The target was a DUF433 domain-containing protein from Thermoleophilia, possibly one domain of it: MGRASRTFSARFAGDVVERLEARTDNKSALAERYVDEGMRMDDHPGITFRDGPAGRRAALAVGPDVWEVVSVLKSGEDSGAAAITGTAEYLQLDASQVRAAVGYYAVFQDEIDNWISRNRQEAEAAEAAWRREQALLS

The starting antibody Fv, with its heavy (HC) and light (LC) chains each numbered sequentially, was: VH: QVQLQQPGAELVKPGASVKLSCKASGYNFDLNVIHWVKQRPGRGLEWIGRIYPRYGITKYNEKFKSKATLTVDKPSSTAYMQLSSLTSEDSAVYYCARQDFLNQYLSGYWGQGTTLTVSS VL: QAVVTQESALTTSPGETVTLTCRSSTGAIKSSNGANWVQEKPDHLFTGLIGGGNQRLPGVPARFSGSLIGDKAALTITGAQTEDEAIYFCALRYKFAWVFGGGTKLTVL

Modelled complex:
């Protein structure tokens, strides 16, 4: 179920265009990211986006990435409000910060689940490599 | 290769503080939790606390909240535990152990431990 | 604070099946307590065996298995070997904090 791109045209002040052009050789991609992320941040107060070696991801404006918060919540033994307060205690966050991450997850579940899965796979691969080294050296 | 390197021994006087190190190699330091464990002869093992190095987020056993402080130095991939106001009860072997952040189990990878002797 | 209780010592023979147990003072052990089993061999050599109650860690021999039996967590060694002579610690998670048992000294004769 792919969604084809569609043309969207807008006029920006010249200084805005100049600042966009100074940041990238691909204005369309960056403008789309700014608009999409801007709308997501408006809809999910307390969420921002950060670059990193593994790519760009959703994060608490102050605190861990959304996938980290969700992974702790999923691994906890509580449900409902207790899961939120337990996760907040574990990560040294306010309950409102955990609620923001949960709210984002409720809308962008596949995105966050992919981040969790990717990090799990990376950890498992590193451990498997260590085991192969130990087997060779034994 | 995953390794957790700890100094073998530390000798300190009562009332002083000590900072024990745990240098990690062979894995992504930021994505792994470091636990600290105390062992006294005949007293078994006590979990002291853990730190998530990426953000320096800690959880302590209540017994050790006023005794231990966990920190990390990310550039050197080294975790630290500072023990304050040392007494003879702090003489023990102290281990660091690795936990993958996404797995809620104490790692199969333990340091060889630092023997702390608190002696006047 | 919760207390985790283990047998102080057990004796078995090579080839036998032996089960070590772990009990929580707070009641029946649940999967959420994430029982961990750690082996200590001479000279403070610690190795993790089982995590999450029943997840054998990479490189751990298949003769080691973890389970819940009644109200307790259990470590079963099917076909014990002489190198399995060691002290075995159970650890249980309570609200993301861990409590160790006193350890079981396993003798293999």
């Amino acid at each position: 179920m792919g969604r084809a791109s569609r043309t969207f045209s807008a006029r920006f002040a010249g200084d805005v265009v100049e600042r966009l052009e100074a940041r990238t050789d691909n204005k369309s991609a960056l403008a789309e990211r700014y608009v999409d992320e801007g709308m997501r941040m408006d809809d999910h107060p307390g969420i921002t986006f950060r670059d990193g070696p593994a790519g760009r991801r959703a994060a608490l404006a102050v605190g861990p990435d959304v996938w980290e918060v969700v992974s702790v919540l999923k691994s906890g033994e509580d449900s409902g409000a207790a899961a939120i307060t337990g996760t907040a205690e574990y990560l040294q966050l306010d309950a409102s910060q955990v609620r923001a991450a949960v709210g984002y997850y409720a809308v962008f579940q596949d995105e966050i689940d992919n981040w969790i899965s990717r990090n799990r796979q990376e950890a498992e691969a590193a451990e498997a490599a260590w085991r192969r080294e130990q087997a060779l050296l034994s | 290769q995953v390794q957790l390197q700890q100094p073998g021994a530390e000798l300190v006087k009562p009332g002083a503080s000590v900072k024990l190190s745990c240098k990690a190699s062979g894995y992504n330091f930021d994505l792994n939790v470091i636990h600290w464990v105390k062992q006294r002869p005949g007293r078994g093992l006590e979990w002291i606390g853990r730190i998530y190095p990426r953000y320096g987020i800690t959880k302590y056993n209540e017994k050790f909240k006023s005794k231990a402080t966990l920190t990390v130095d990310k550039p050197s991939s080294t975790a630290y535990m500072q023990l304050s106001s040392l007494t003879s009860e702090d003489s023990a072997v102290y281990y660091c152990a690795r936990q993958d952040f996404l797995n809620q189990y104490l790692s199969g990878y333990w340091g060889q431990g630092t023997t702390l002797t608190v002696s006047s | 604070q919760a207390v985790v209780t283990q047998e102080s010592a057990l004796t078995t023979s090579p080839g036998e099946t032996v089960t070590l147990t772990c009990r929580s003072s707070t009641g029946a052990i649940k999967s959420s307590n994430g029982a961990n089993w750690v082996q200590e061999k001479p000279d403070h050599l610690f190795t993790g065996l089982i995590g999450g109650g029943n997840q054998r860690l990479p490189g751990v021999p298949a003769r080691f298995s973890g389970s819940l039996i009644g109200d307790k967590a259990a470590l079963t060694i099917t076909g014990a070997q002489t190198e399995d002579e060691a002290i075995y610690f159970c650890a249980l998670r309570y609200k993301f904090a861990w409590v160790f048992g006193g350890g079981t000294k396993l003798t293999v004769l």

All structures and binding effects here were predicted by computer, not measured in a laboratory.

Consider first asparagine in place of HC Tyr55, which worsened predicted binding. This CDR-H2 tyrosine had rested against target Pro64 and hydrogen-bonded to Glu68. The candidate could not be placed reliably, but asparagine was plausibly too short to do both jobs. The starting design remained the template.

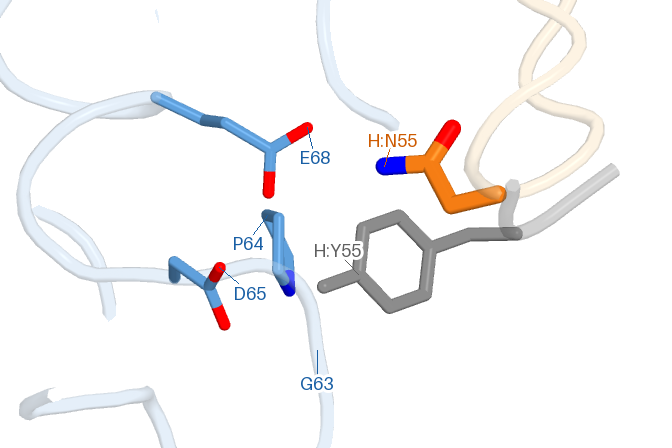
Asparagine in place of HC Tyr55 near target Pro64, Asp65 and Glu68, with the old side chain gray, the new one orange and target residues blue. Only one of the repeated predictions is pictured each time, with dashes for its possible hydrogen bonds; the description keeps to bonds found in a majority of the models.

In silico, tyrosine in place of HC Leu102 left affinity about the same. The leucine, in CDR-H3, had lain against target Trp67, Asn119 and Arg120. Tyrosine kept only Arg120 and added a backbone hydrogen bond with target Ser75, apparently an even trade. It was not kept.

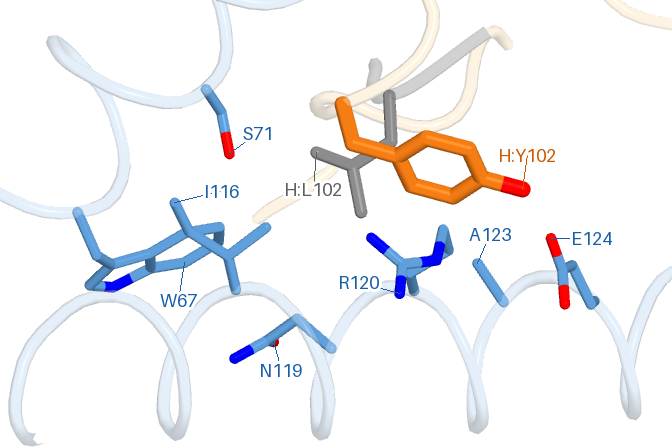
Tyrosine in place of HC Leu102, with target Trp67, Asn119 and Arg120.

Benchmarked against the template, isoleucine in place of LC Phe96 ranked lower for predicted binding. The CDR-L3 ring had covered target Val72 and Tyr90. No dependable pose emerged, so I could only suspect that a smaller, branched side chain covered that patch less well in this background.

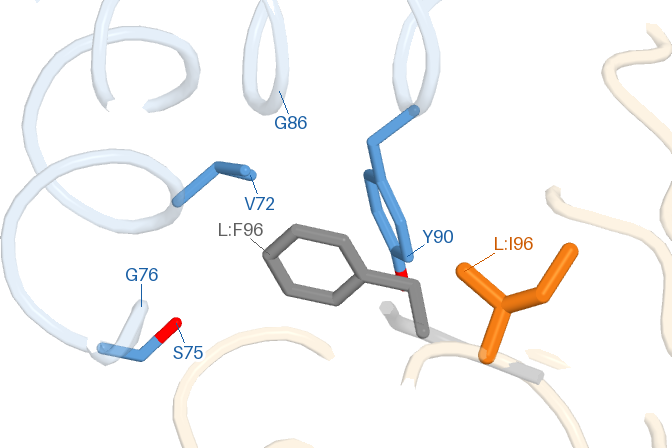
Isoleucine in place of LC Phe96, with target Val72 and Tyr90.

The candidate containing tyrosine in place of HC Arg54 and tryptophan in place of HC Ile57 was predicted to bind more loosely. Arg54 had formed salt bridges with target Asp65 and Glu68, while Ile57 touched target Leu91 and Gln92. With the new pose uncertain, either lost charge or added bulk could have been responsible.

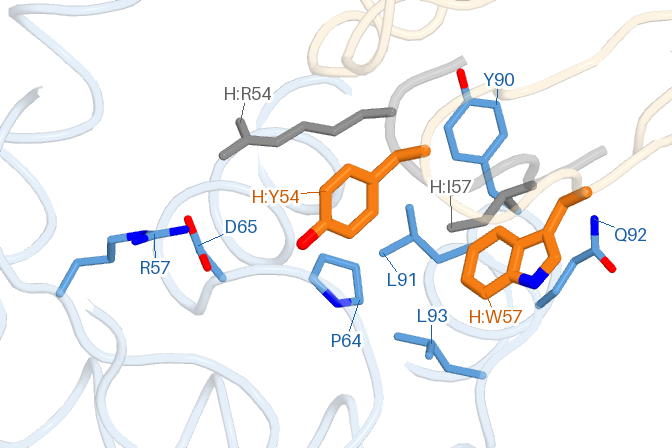
Tyrosine in place of HC Arg54 and tryptophan in place of HC Ile57, with target Asp65, Leu91 and Gln92.

Asparagine in place of HC Val33 improved modelled binding. The valine, in CDR-H1, had made no consistent contact, and the asparagine only grazed target Tyr90. An amide could suit the edge of a tyrosine, though so faint a contact hardly explained the gain. This candidate became the template.

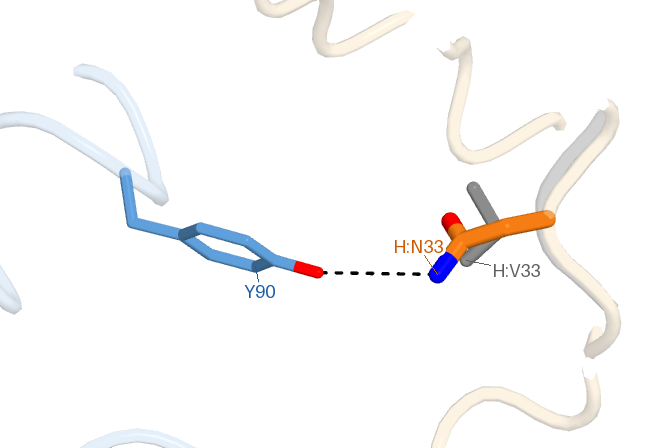
Asparagine in place of HC Val33, with target Tyr90.

In silico, lysine in place of HC Tyr55, isoleucine in place of HC Leu102 and arginine in place of LC Pro58 together lowered affinity. The original residues had met target Pro64 and Glu68, the Trp67 patch, and Glu127 and Arg131, respectively. Three separate contact areas changed and the pose was unreliable, so no single substitution could be blamed.

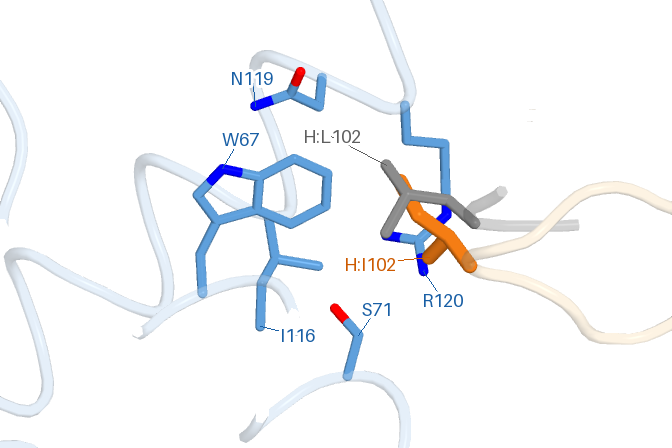
Isoleucine in place of HC Leu102, with target Trp67, Asn119 and Arg120.

Against the template, serine in place of HC Thr58 with glycine in place of LC Tyr94 ranked far lower for predicted binding. Thr58 had made a backbone hydrogen bond with target Gln92, and Tyr94 had only brushed target Glu77. Those modest contacts did not account for the drop, and no trustworthy pose was found. Glycine may have made CDR-L3 too flexible.

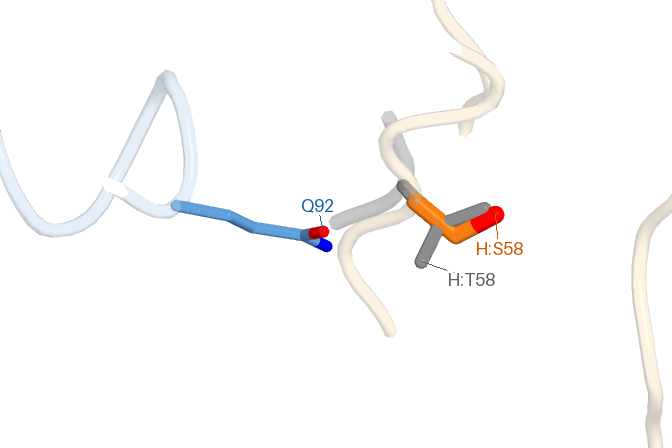
Serine in place of HC Thr58 near target Gln92, with the candidate overlaid on the earlier pose.

The sequence containing asparagine in place of HC Tyr52, methionine in place of HC Leu102 and valine in place of LC Lys95 was predicted to bind far more loosely. Tyr52 had leaned on and hydrogen-bonded to target Glu68, Leu102 had occupied the Trp67 patch, and Lys95 had a backbone hydrogen bond with target Glu77. The new arrangement was unresolved, but losing tyrosine's reach and a positive charge near an acidic loop were both plausible costs.

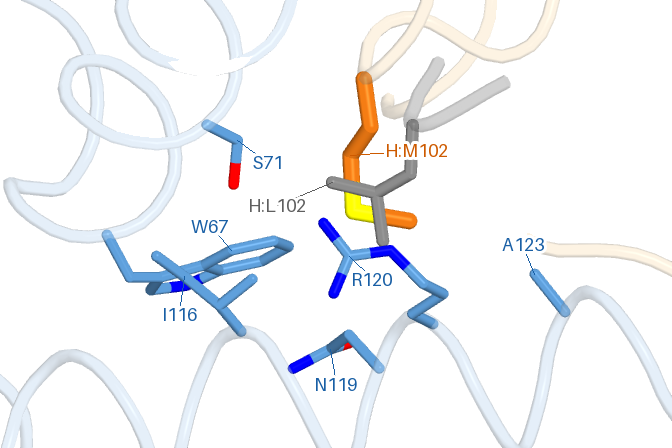
Methionine in place of HC Leu102, with target Trp67, Asn119 and Arg120.

Consider phenylalanine in place of HC Leu102 with arginine in place of LC Ser32, which improved predicted binding. Phenylalanine kept the leucine's contacts and also reached target Ile116, suggesting a fuller nonpolar fit. The CDR-L1 arginine stayed against target Glu77 and added a hydrogen bond to its backbone. The pose also shifted, bringing HC Gln1 to target Gln134 and HC Gln3 to target Glu127 and Trp130, while HC Val2 left Trp130. The credit could not be divided, and both substitutions entered the template.

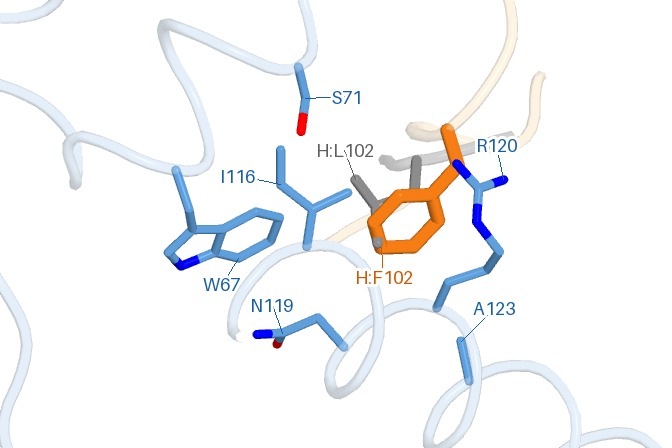
Phenylalanine in place of HC Leu102, with target Trp67, Ile116, Asn119 and Arg120.

In silico, leucine in place of HC Gly26 lowered affinity. The CDR-H1 glycine had sat just within reach of target Glu127 and Trp130, and leucine found no lasting contact. Despite new contacts elsewhere, HC Gln3 lost its hydrogen bond to Glu127 and HC Phe102 lost target Ile116. The loop may have needed a backbone shape that glycine adopts more easily, and glycine stayed.

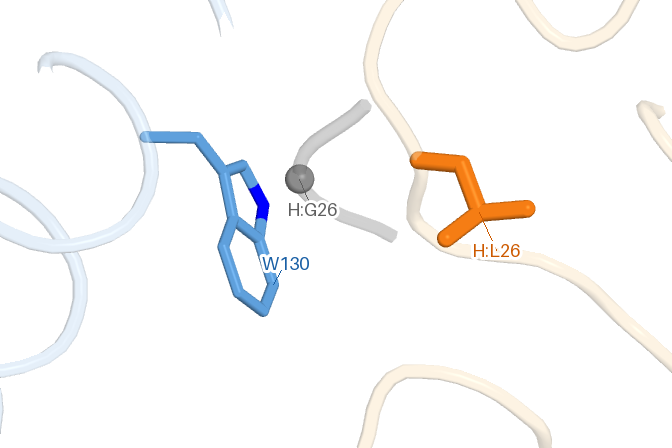
Leucine in place of HC Gly26, with target Trp130.

Benchmarked against the template, a candidate with arginine in place of HC Tyr55, valine in place of HC Ile57 and phenylalanine in place of HC Asp100 ranked higher for predicted binding. Arg55 retained target Pro64 and formed salt bridges with Asp65 and Glu68, although it and HC Arg54 now sat near the like charge of target Arg57. Valine preserved the contacts with target Leu91 and Gln92.

In CDR-H3, Asp100 had had no regular partner, whereas phenylalanine lay along target Arg120, Ala123 and Glu124, a helical face where alanine leaves room for a ring. HC Tyr27 and Asn28 also reached that helix. The new salt bridges and the added packing could each have helped, and all three substitutions were carried forward.

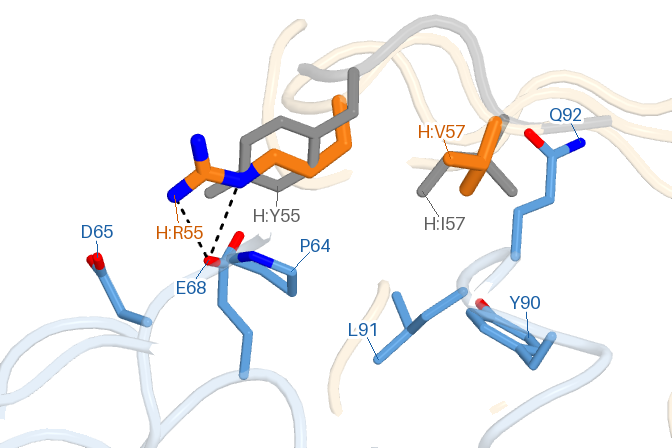
Arginine in place of HC Tyr55 and valine in place of HC Ile57, with target Pro64, Asp65, Glu68, Leu91 and Gln92.

The sequence containing serine in place of HC Tyr52 and histidine in place of HC Phe102 was predicted to bind much more weakly. Tyr52 had hydrogen-bonded to target Glu68 and touched Leu91, while Phe102 filled the patch around target Trp67 and Ile116. The candidate had no convincing pose. Serine probably lacked the reach and histidine may have been too polar, but neither was tested alone.

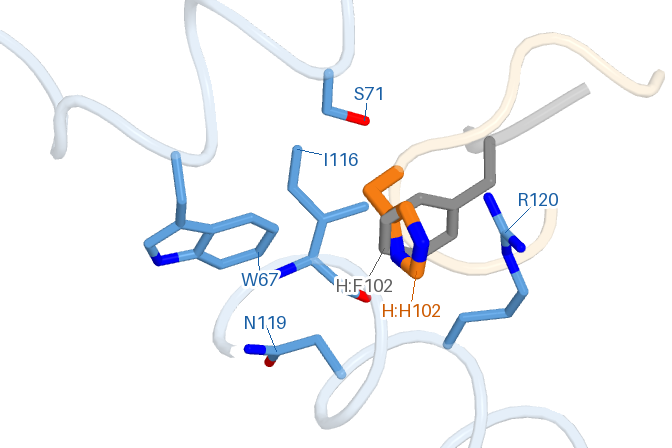
Histidine in place of HC Phe102, with target Trp67, Ile116, Asn119 and Arg120.

Arginine in place of HC Tyr27 left modelled binding about the same. The CDR-H1 tyrosine had rested on target Glu127. Arginine made a backbone hydrogen bond there, lay against target Ala126 and Trp130, and formed a salt bridge with Glu133. The richer contacts brought no evident benefit, perhaps because ordering a flexible side chain and shedding its water offset them. The template kept tyrosine.

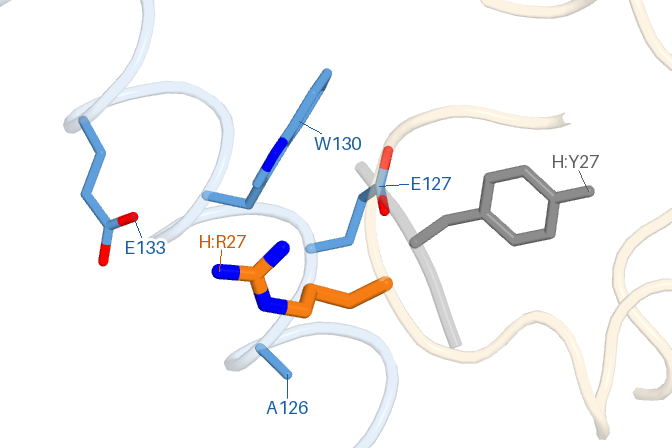
Arginine in place of HC Tyr27, with target Ala126, Glu127, Trp130 and Glu133.

In silico, isoleucine in place of LC Phe96, now tried on the current template, left affinity roughly unchanged. It exchanged the ring's contacts with target Val72, Gly76 and Tyr90 for one with Glu89, and LC Arg93 and Lys95 lost hydrogen bonds to target Ser75 and Glu77. The contacts did not explain why the earlier penalty disappeared, though the reinforced heavy chain may have compensated. Phenylalanine was retained.

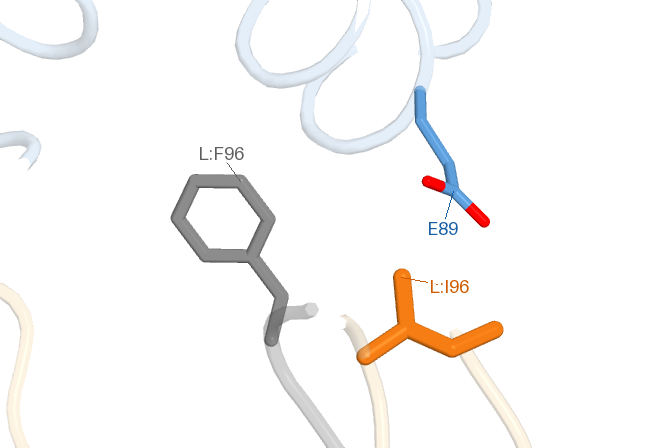
Isoleucine in place of LC Phe96 near target Glu89, with the old binder overlaid on the new pose.

Compared with the template, glycine in place of HC Arg50, glutamate in place of HC Arg98 and tryptophan in place of HC Phe102 ranked far lower for predicted binding. Glycine gave up the arginine's packing and hydrogen bond with target Tyr90. Glu98 put a negative charge beside target Glu127, where there had been a salt bridge. Tryptophan kept target Trp67 and Arg120 but traded Ile116 and Asn119 for Ser71 and Ser75. The pose moved, and HC Arg55 lost its salt bridge to target Glu68. The charge reversal looked unfavorable, but it was not isolated.

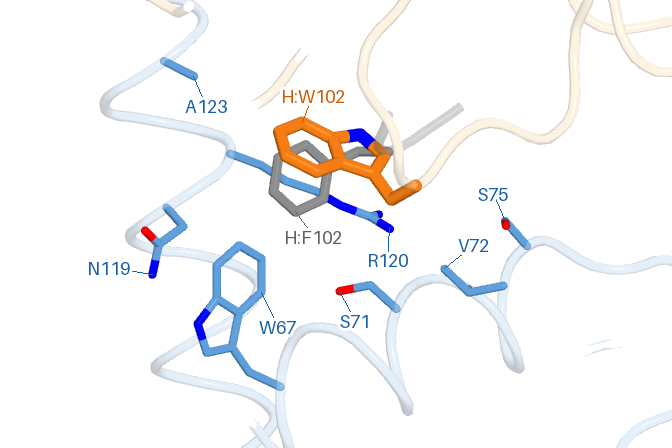
Tryptophan in place of HC Phe102, with target Trp67, Ser71, Ser75 and Arg120.

The candidate containing serine in place of HC Arg55 and histidine in place of HC Gln104 was expected to bind far more loosely. Serine held none of the arginine's contacts. In CDR-H3, histidine stayed against target Ser75 and Tyr90, added Val72, and switched the hydrogen bond from Tyr90 to Ser75. The binder shifted, and HC Tyr27 and Asn28 lost their helix contacts. Since histidine remained engaged, the lost salt bridges seemed the likelier cause.

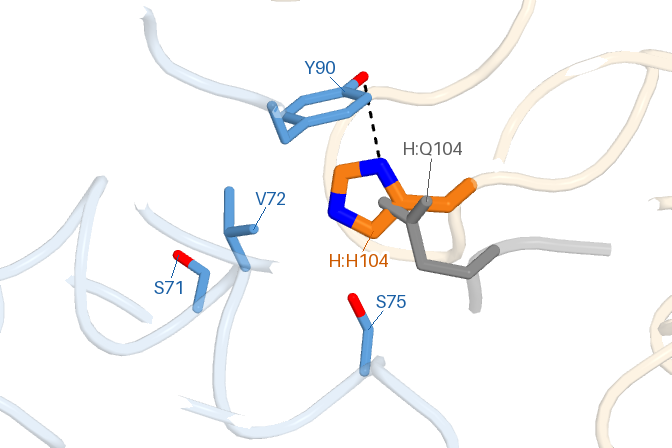
Histidine in place of HC Gln104, with target Val72, Ser75 and Tyr90.

Consider lysine in place of HC Arg55, lysine in place of LC Arg32 and leucine in place of LC Phe96, which greatly worsened predicted binding. Lys55 touched target Pro64 but made no salt bridges, and Lys32 still rested on target Glu77. Leucine kept target Tyr90 and gained Glu89 while losing Val72 and Gly76, and the pose shifted. Arginine's broad guanidinium may have spanned target Asp65 and Glu68 in a way lysine's single amine could not, although the other substitutions may have contributed.

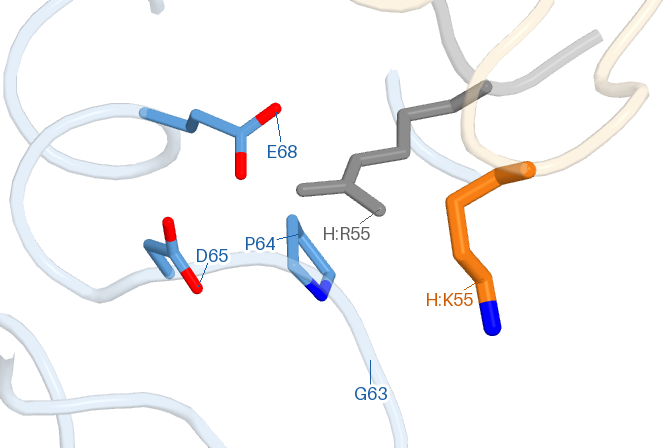
Lysine in place of HC Arg55, with target Pro64, Asp65 and Glu68.

The best design overall carried HC Asn33, Arg55, Val57, Phe100 and Phe102 together with LC Arg32. It was predicted to bind far better than the start, with a confidently modelled interface: VH: QVQLQQPGAELVKPGASVKLSCKASGYNFDLNNIHWVKQRPGRGLEWIGRIYPRRGVTKYNEKFKSKATLTVDKPSSTAYMQLSSLTSEDSAVYYCARQFFFNQYLSGYWGQGTTLTVSS VL: QAVVTQESALTTSPGETVTLTCRSSTGAIKSRNGANWVQEKPDHLFTGLIGGGNQRLPGVPARFSGSLIGDKAALTITGAQTEDEAIYFCALRYKFAWVFGGGTKLTVL

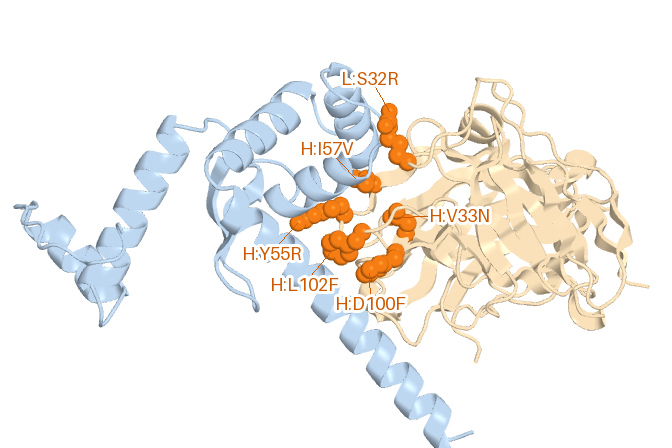
The final complex, with the target pale blue, the binder pale orange and side chains that differ from the start as orange spheres.

Taken together, the predictions favored long, positively charged side chains facing the target's acidic spots. HC Arg54 and Arg55 paired with target Asp65 and Glu68, HC Lys59 with Glu89, HC Arg98 with Glu127, and LC Arg93 with Glu77, which LC Arg32 also touched. Between these, they favored phenylalanines at HC 100, 101 and 102 against the helical surface formed by target Trp67, Val72, Ile116, Arg120 and Ala123. Target Tyr90 took hydrogen bonds from HC Asn33, Arg50 and Gln104 and packing from LC Phe96, while HC Tyr52 supplied a long hydrogen-bonding side chain to target Glu68.

The predictions disfavored short polar residues at HC 52 and 55, lysine at HC 55, an acid facing target Glu127, and leucine at HC 26. Apart from asparagine at HC 55 and leucine at HC 26, those warnings came from combined substitutions and were less certain. Extra contacts alone, as with HC Arg27, were not enough to raise predicted affinity.